Interviewer: How does a small protein grip a surface where oily side chains lie among charges of both signs? That is the problem posed by this site on a Clostridium PTS system IIA component of the L-Asc family.

The target: MIEKIINKDVVEVNVEVENWEGAVKAAGDILVKNNKVKETYIEAMIDTVKAIGPYIVMAPGIAMPHARPECGVIDGGISIITLKEPVNFGNKEFDPVKLIFALCAKESESHIELLKDLSVILDDDKVIEKCSNIKTKDELIEILLESYKNNK

The starting minibinder: GEEDEAEEFLEELLEEARKYEKGDDKDRRKKAESFLKLLARFLTSSTRSFNRRDMFLFYFLVQDVALDFDKEEAREFMELLSEVYREYFRRKRQ

This is the structural model for those sequences.
């Protein structure tokens, strides 16, 4: 499953942004481009961080923005970006963030199976360091898929 | 063993999460409370039952559940859970 989901259409590397809102927008723009969400979903992801805090920063350097399905989900999907310069979301333990997985799922779908697969990658402490020197989408994809394969 | 018991409890928590996701708006708050009570019971009964990967999953899911409460309740709840989550995260892979 994860091998079919993580591909060149869902990744961007070394994205330049000014702040965490820009980082969420950049990841969300991929979902919009891929017809997975409406622009309102990006607003909802940002609003969630403002409402309850930066708890979507889930591991050192890694954020997983998401919002509720009714906030503009068209189809289930993922986007994955690395930032050229890491940004702070305001998470005292895990900032700054370099790697972002934005997620969406329809109301009839659960995040649970995808989250199980992603947890294998987030549990790999070496992923962030490996992402520091990448230059291409293929390098990011390979890092993520090898992490999953080796640690599942 | 402990891993088998944790896996069974994990499946129970996942079933409660699925019930929450399938609930209509009228029952959503009650289902959110049911899921959180089960999670709290599990965390207080055995902190070694979850590994870091399980905590990623439930910490992610709890964020959606928190939005069914008012913002002040949600922030206070997430701050408490984030402390538990950070402790689990610091543990070596189980």
């Amino acid at each position: 499953m994860i091998e079919k989901i993580i591909n060149k259409d869902v990744v961007e590397v070394n994205v330049e942004v000014e702040n965490w809102e820009g980082a969420v927008k950049a990841a969300g723009d991929i979902l919009v481009k891929n017809n997975k969400v409406k622009e309102t979903y990006i607003e909802a992801m940002i609003d969630t961080v403002k409402a309850i805090g930066p708890y979507i920063v889930m591991a050192p350097g890694i954020a997983m923005p998401h919002a509720r399905p009714e906030c503009g989900v068209i189809d289930g999907g993922i986007s994955i970006i690395t930032l050229k310069e890491p940004v702070n979301f305001g998470n005292k333990e895990f900032d700054p963030v370099k790697l972002i997985f934005a997620l969406c799922a329809k109301e009839s779908e659960s995040h649970i199976e995808l989250l199980k697969d992603l947890s294998v990658i987030l549990d790999d402490d070496k992923v962030i360091e490996k992402c520091s020197n990448i230059k291409t989408k293929d390098e990011l994809i390979e890092i993520l898929l090898e992490s999953y394969k080796n640690n599942k | 063993g402990e891993e088998d018991e944790a896996e069974e409890f994990l499946e129970e928590l996942l079933e409660e999460a699925r019930k929450y996701e399938k609930g209509d708006d009228k029952d959503r708050r009650k289902k959110a409370e049911s899921f959180l009570k089960l999670l709290a019971r599990f965390l207080t009964s055995s902190t070694r039952s979850f590994n870091r990967r399980d905590m990623f999953l439930f910490y992610f899911l709890v964020q959606d559940v928190a939005l069914d409460f008012d913002k002040e309740e949600a922030r206070e709840f997430m701050e408490l859970l984030s402390e538990v989550y950070r402790e689990y995260f610091r543990r070596k892979r189980q």

Designer: It mainly uses its third and fourth helices. They cover the target's Y55, M58, F94 and L115 and reach its charged R68, E93, D123 and D125. All the structures and outcomes we discuss are computed, with no experiment behind them.

Interviewer: Each variant mutates the parent, meaning the best binder so far. Take D64->E, in helix 3. The aspartate hydrogen-bonds to target H66 and, through its backbone, R68.

Designer: Computed binding is essentially unchanged, so the parent stays. Glutamate only grazes target H66 and H111, suggesting that the original bonds are not decisive.

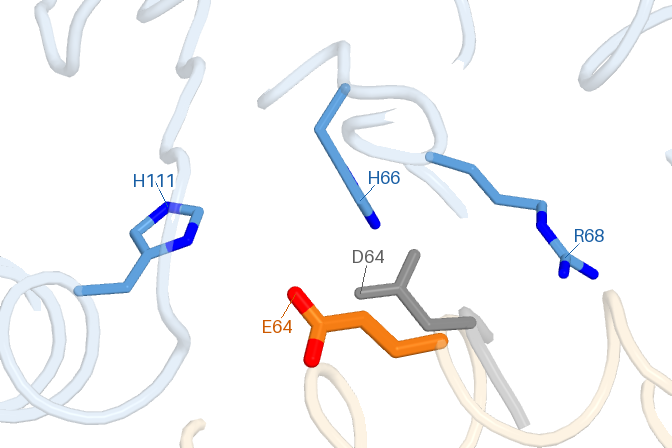
D64->E beside target H66, R68 and H111, with the old side chain gray, the new one orange and target residues blue. Dashes in these pictures mark polar contacts in a single prediction; only those that persist from model to model count as bonds in the text.

Interviewer: What about E79->D with F89->L, in helix 4? E79 hydrogen-bonds to target Y55, and F89 rests against target A59, P60 and F94.

Designer: The calculation has no real preference, and neither is kept. Aspartate preserves the bond, while the smaller leucine retains only F94, apparently a tolerable reduction in coverage.

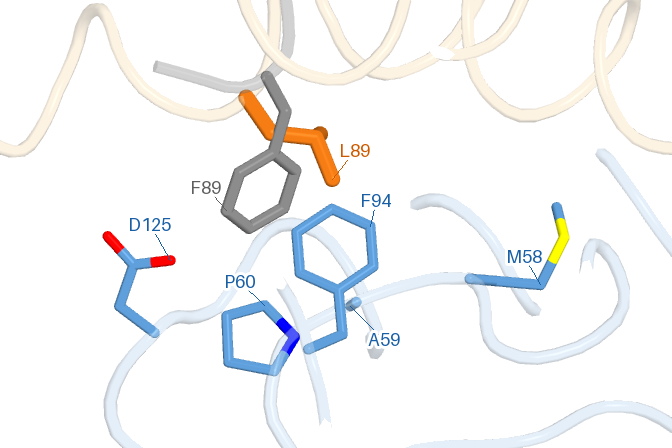
F89->L near target A59, P60 and F94.

Interviewer: And D68->L with A74->E? D68, in helix 3, forms a salt bridge with target R68. A74, in helix 4, brushes target I52.

Designer: That is a predicted loss, so both are dropped. Leucine finds no stable partner, glutamate takes over the R68 bridge, and the binder shifts. Binder R52 loses its bridges to target D123 and D125, so relocating one charge pair may cost others.

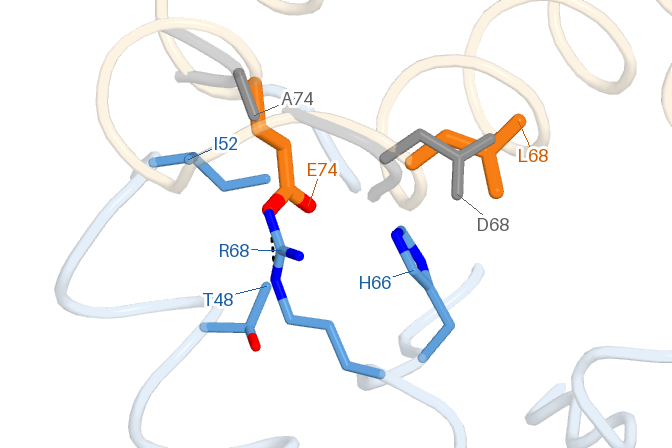
D68->L and A74->E near target I52 and R68, with the old binder overlaid on the new pose.

Interviewer: How does L57->T with E79->A fare? L57, in helix 3, lies against target I112, L115 and K116, and E79 has its bond to target Y55.

Designer: Predicted affinity holds level, and the parent stands. Threonine keeps only L115, and alanine hardly reaches Y55. Binder R75 gains contact with target A51, possibly compensating.

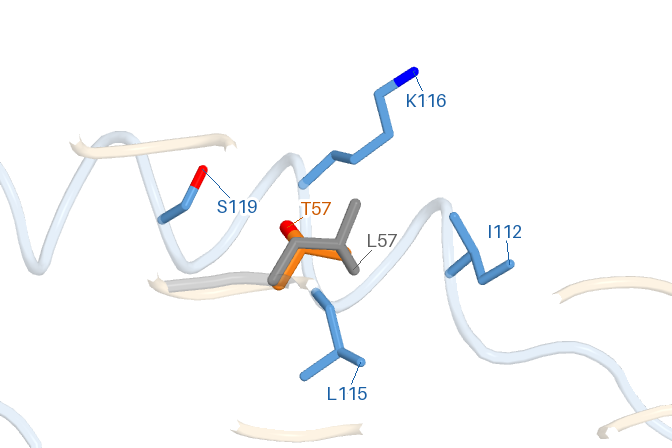
L57->T beside target I112, L115 and K116.

Interviewer: K22->E reverses a charge in helix 1, where the lysine has no consistent target contact. What happens?

Designer: It is neutral in the calculation and is not retained. Glutamate meets target S108 and S110, but binder D25 now sits near target E107, where repulsion could offset any benefit.

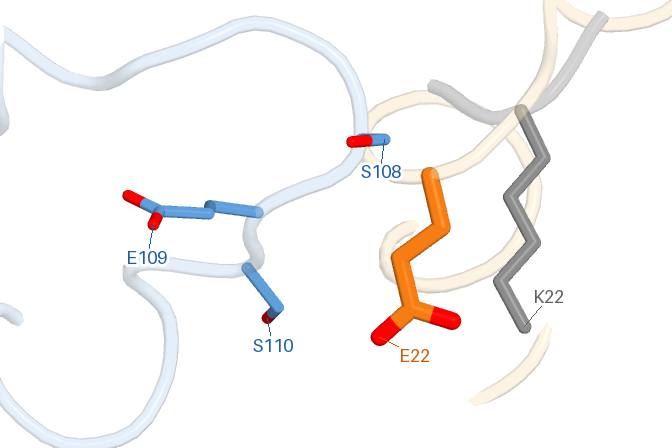
K22->E near target S108, E109 and S110.

Interviewer: Consider K71->S with R86->Y, in helix 4. K71 touches target A51, while R86 lies against target E93 and F94, forming a salt bridge with E93.

Designer: Computed binding scarcely moves, so neither carries forward. Serine just skims A51. Tyrosine lies along target K92, E93 and F94 and hydrogen-bonds to N91, while binder E83 pairs with that K92. It looks like an even trade.

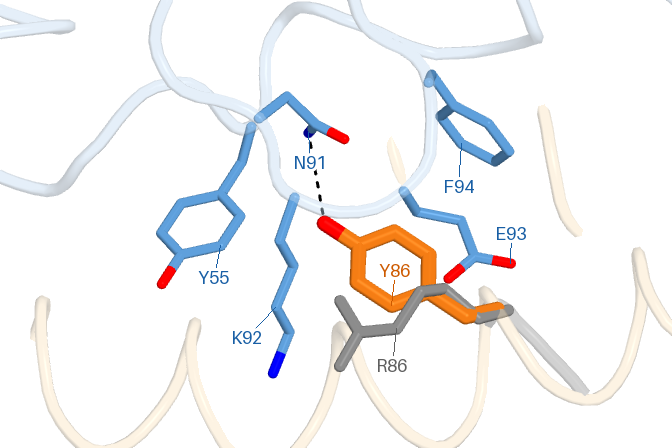
R86->Y beside target N91, K92, E93 and F94.

Interviewer: What does F60->Y do? This helix 3 ring sits among target M64, H66, L103 and L115.

Designer: No appreciable change in affinity is expected, and phenylalanine stays. Tyrosine keeps those neighbors and adds target M58 and H111. The cost of stripping water from its hydroxyl may cancel the extra contact.

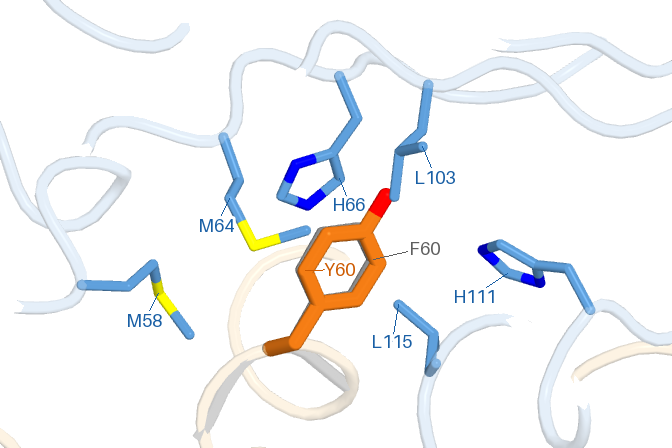
F60->Y among target M58, M64, H66, L103, H111 and L115.

Interviewer: And L61->F with R90->F? L61, in helix 3, touches target L115. R90, in helix 4, pairs with target E93.

Designer: The prediction is a tie, leaving the parent in place. F61 spreads over target H111, I112 and L115, and F90 meets target F94. The salt bridge goes and binder L57 leaves I112, so the rings may simply replace other interactions.

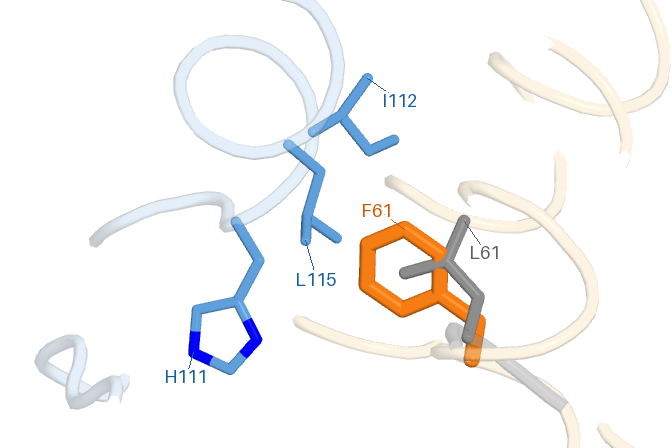
L61->F beside target H111, I112 and L115.

Interviewer: What about A17->F with Q63->N? A17, in helix 1, grazes target I112. Q63, in helix 3, hydrogen-bonds to the backbone of target Y55 and touches Y55, I56 and H66.

Designer: The pair is favored by the calculation and becomes the parent. F17 still only grazes I112, while N63 keeps just the bond and contact with Y55. Binder A74 settles against target I52. A shorter amide might let the helices seat differently, but the contacts offer no clear explanation, and neither mutation can be credited alone.

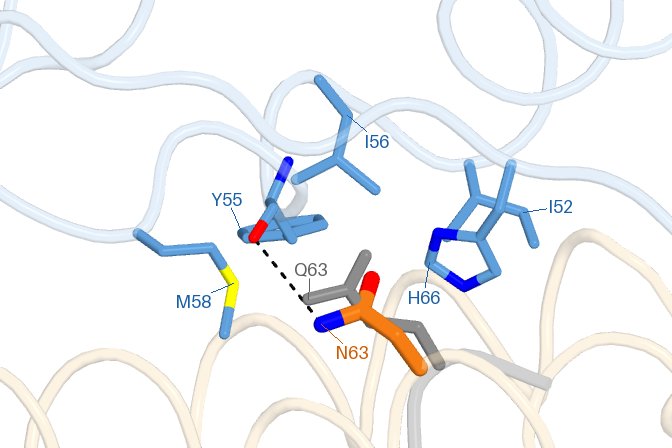
Q63->N near target Y55, I56 and H66.

Interviewer: On that parent, R86 lies against target E93 and F94. What does R86->L do?

Designer: Modelled binding stays about where it is, so arginine remains. Leucine touches the same pair, suggesting that a nonpolar chain can supply this contact without a charge.

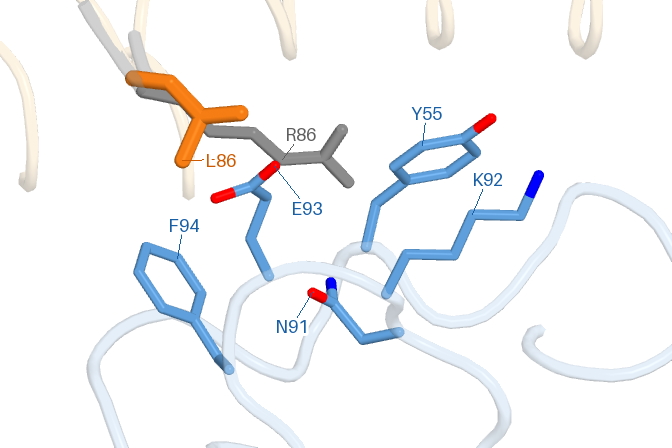
R86->L beside target E93 and F94.

Interviewer: And Y59->I, in helix 3? The tyrosine leans on target Y55 and M58.

Designer: Computed binding goes down, and the mutation is discarded. Isoleucine holds M58 but misses Y55. A short, branched side chain probably cannot fill this space as the ring does, though contacts also shift elsewhere.

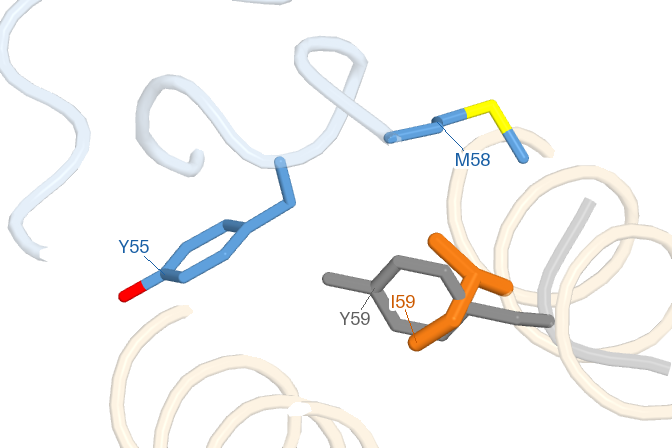
Y59->I beside target Y55 and M58.

Interviewer: Suppose D64->E comes with L67->D, also in helix 3. D64 hydrogen-bonds to target H66, and L67 touches target T48, A67 and R68.

Designer: There is no clear predicted gain or loss, and neither is adopted. E64 hydrogen-bonds to target H111 instead, while D67 keeps only R68. That nearby positive charge may make an acid acceptable.

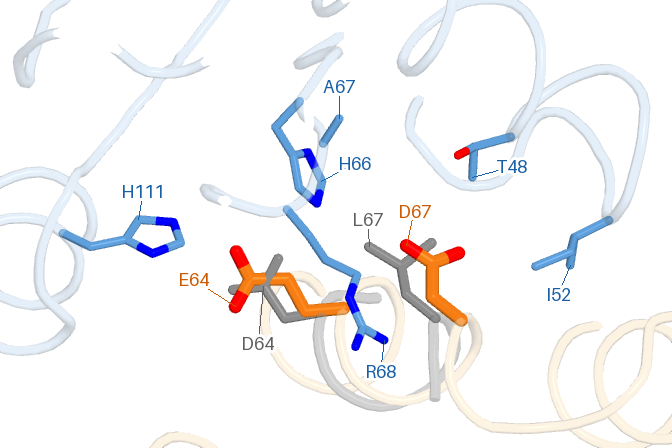
D64->E and L67->D near target T48, H66, A67, R68 and H111.

Interviewer: How about E21->T with E79->S? E21, in helix 1, hydrogen-bonds to target S110. E79 now engages both Y55 and K92 on the target.

Designer: Affinity is expected to be similar, so the parent continues. Threonine only brushes target S108 and E109, and serine Y55. Binder F17 and L57 pick up contacts, which may make up for the missing polar bonds.

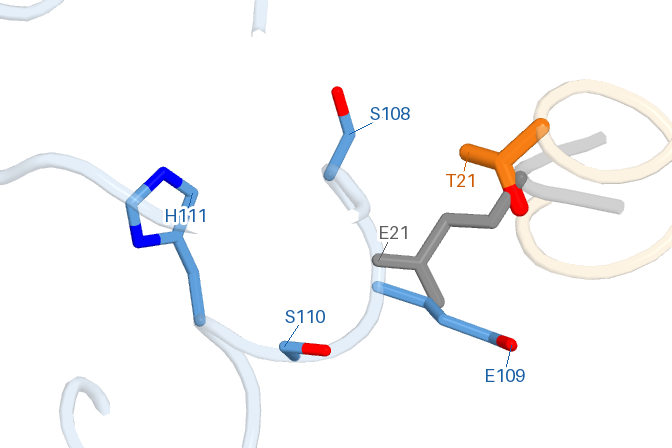
E21->T near target S108, E109 and S110.

Interviewer: What happens with F56->I? This helix 3 ring contacts target M58, M64, S119 and L122.

Designer: It is expected to enhance affinity, and this variant becomes the parent. Isoleucine gives up the methionines and sits against target S119, L122 and D123. As the sole mutation it earns the credit, perhaps because a compact hydrophobic side chain fits better against that target helix.

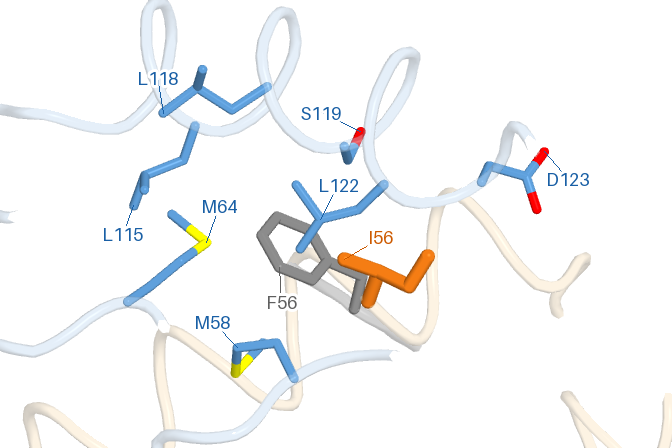
F56->I among target M58, M64, S119, L122 and D123.

Interviewer: Take R52->Y with F89->R. R52, in helix 3, forms salt bridges with target D123 and D125 and hydrogen-bonds to the D123 backbone. F89 covers target A59, P60 and F94.

Designer: The predicted loss is large, and both are rejected. Tyrosine merely touches D123. R89 keeps P60 and F94 and bridges to D125, apparently without replacing what R52 provides. Binder F17 and R18 also leave target I112, and either mutation could contribute.

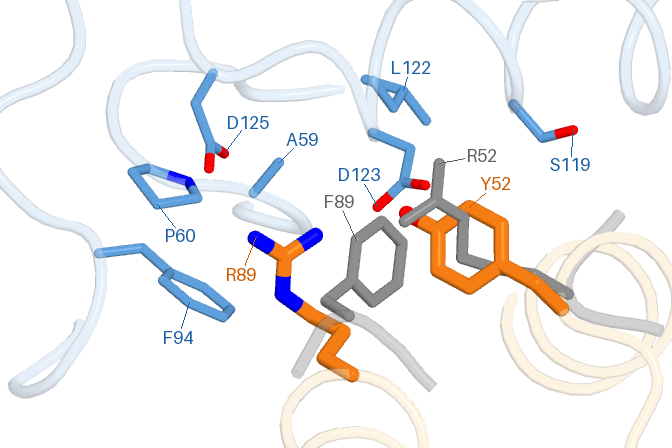
R52->Y and F89->R near target P60, F94, D123 and D125, with the old binder overlaid on the new pose.

Interviewer: And F60->S with S82->H? F60 sits among target M58, M64, H66, L103 and L115. S82, in helix 4, touches target Y55.

Designer: The calculation rates it about equal to the parent, which stays. Serine retains only L115, while histidine reaches target Y55 and F94. Histidine might compensate, but the contacts don't readily explain why losing so much packing costs so little.

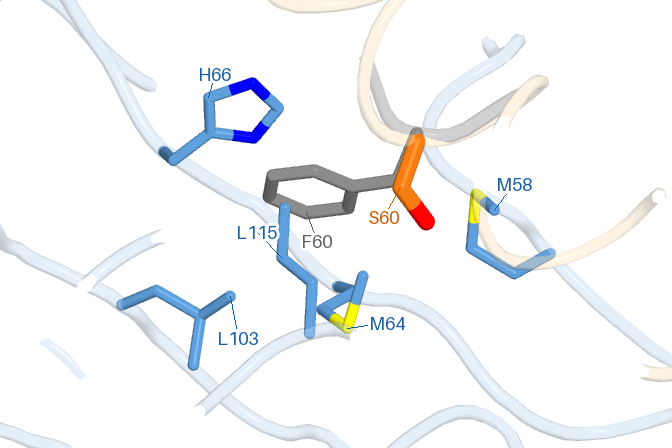
F60->S among target M58, M64, H66, L103 and L115.

Interviewer: What about R52->E with L57->F? R52 has its bridges to target D123 and D125, and L57 touches target L115 and K116.

Designer: The variant is strongly disfavored by the calculation and is set aside. F57 keeps both contacts and adds target I112, but E52 loses the bridges and puts a negative charge beside D123. Charge reversal is the likelier cause, although it is not isolated.

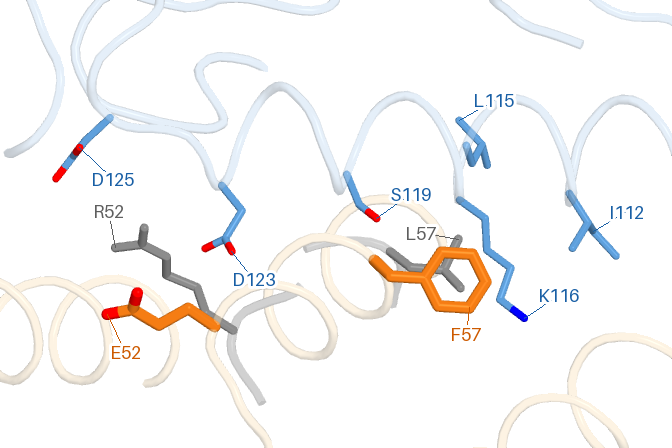
R52->E and L57->F near target I112, L115, K116, D123 and D125.

Interviewer: Which design comes out best overall?

Designer: The one carrying A17->F, Q63->N and F56->I. Its computed binding is far better than the starting design's, and its interface is predicted with confidence.

Its sequence: GEEDEAEEFLEELLEEFRKYEKGDDKDRRKKAESFLKLLARFLTSSTRSFNRRDMILFYFLVNDVALDFDKEEAREFMELLSEVYREYFRRKRQ

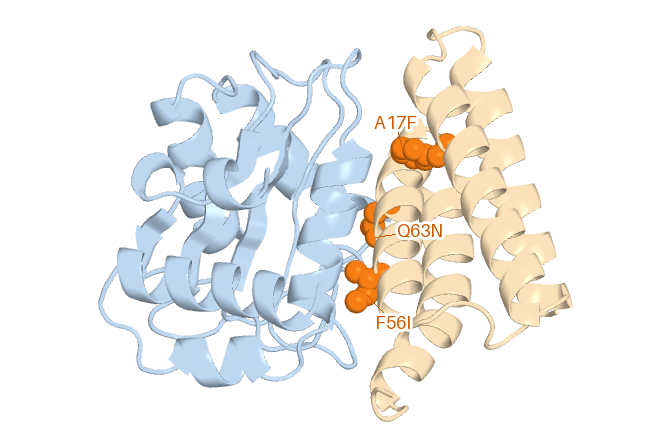
The final complex, with the target pale blue, the binder pale orange and the side chains from A17->F, F56->I and Q63->N as orange spheres.

Interviewer: So what does this target want from a binder?

Designer: The predictions favor well-fitted hydrophobic side chains along helix 3, flanked by complementary charges. That means isoleucine over phenylalanine at binder position 56, against target L122, and tyrosine over isoleucine at 59, beside target M58. Single mutations support both choices.

They also favor arginine at binder position 52, facing target D123 and D125, and aspartate at 68, facing target R68, though that evidence comes from paired mutations. Phenylalanine at 17, by target I112, and asparagine at 63, bonded to the backbone of target Y55, are favored as a pair.

Binder F60 fills a largely hydrophobic patch, and helix 4 covers target Y55 and F94, but both accept several substitutions, and extra contacts there bring no predicted gain. The changes to avoid, according to the predictions, are replacing R52, particularly with an acid, exchanging the ring at 59 for a short branched chain, and moving the partner of target R68 from binder position 68 to 74.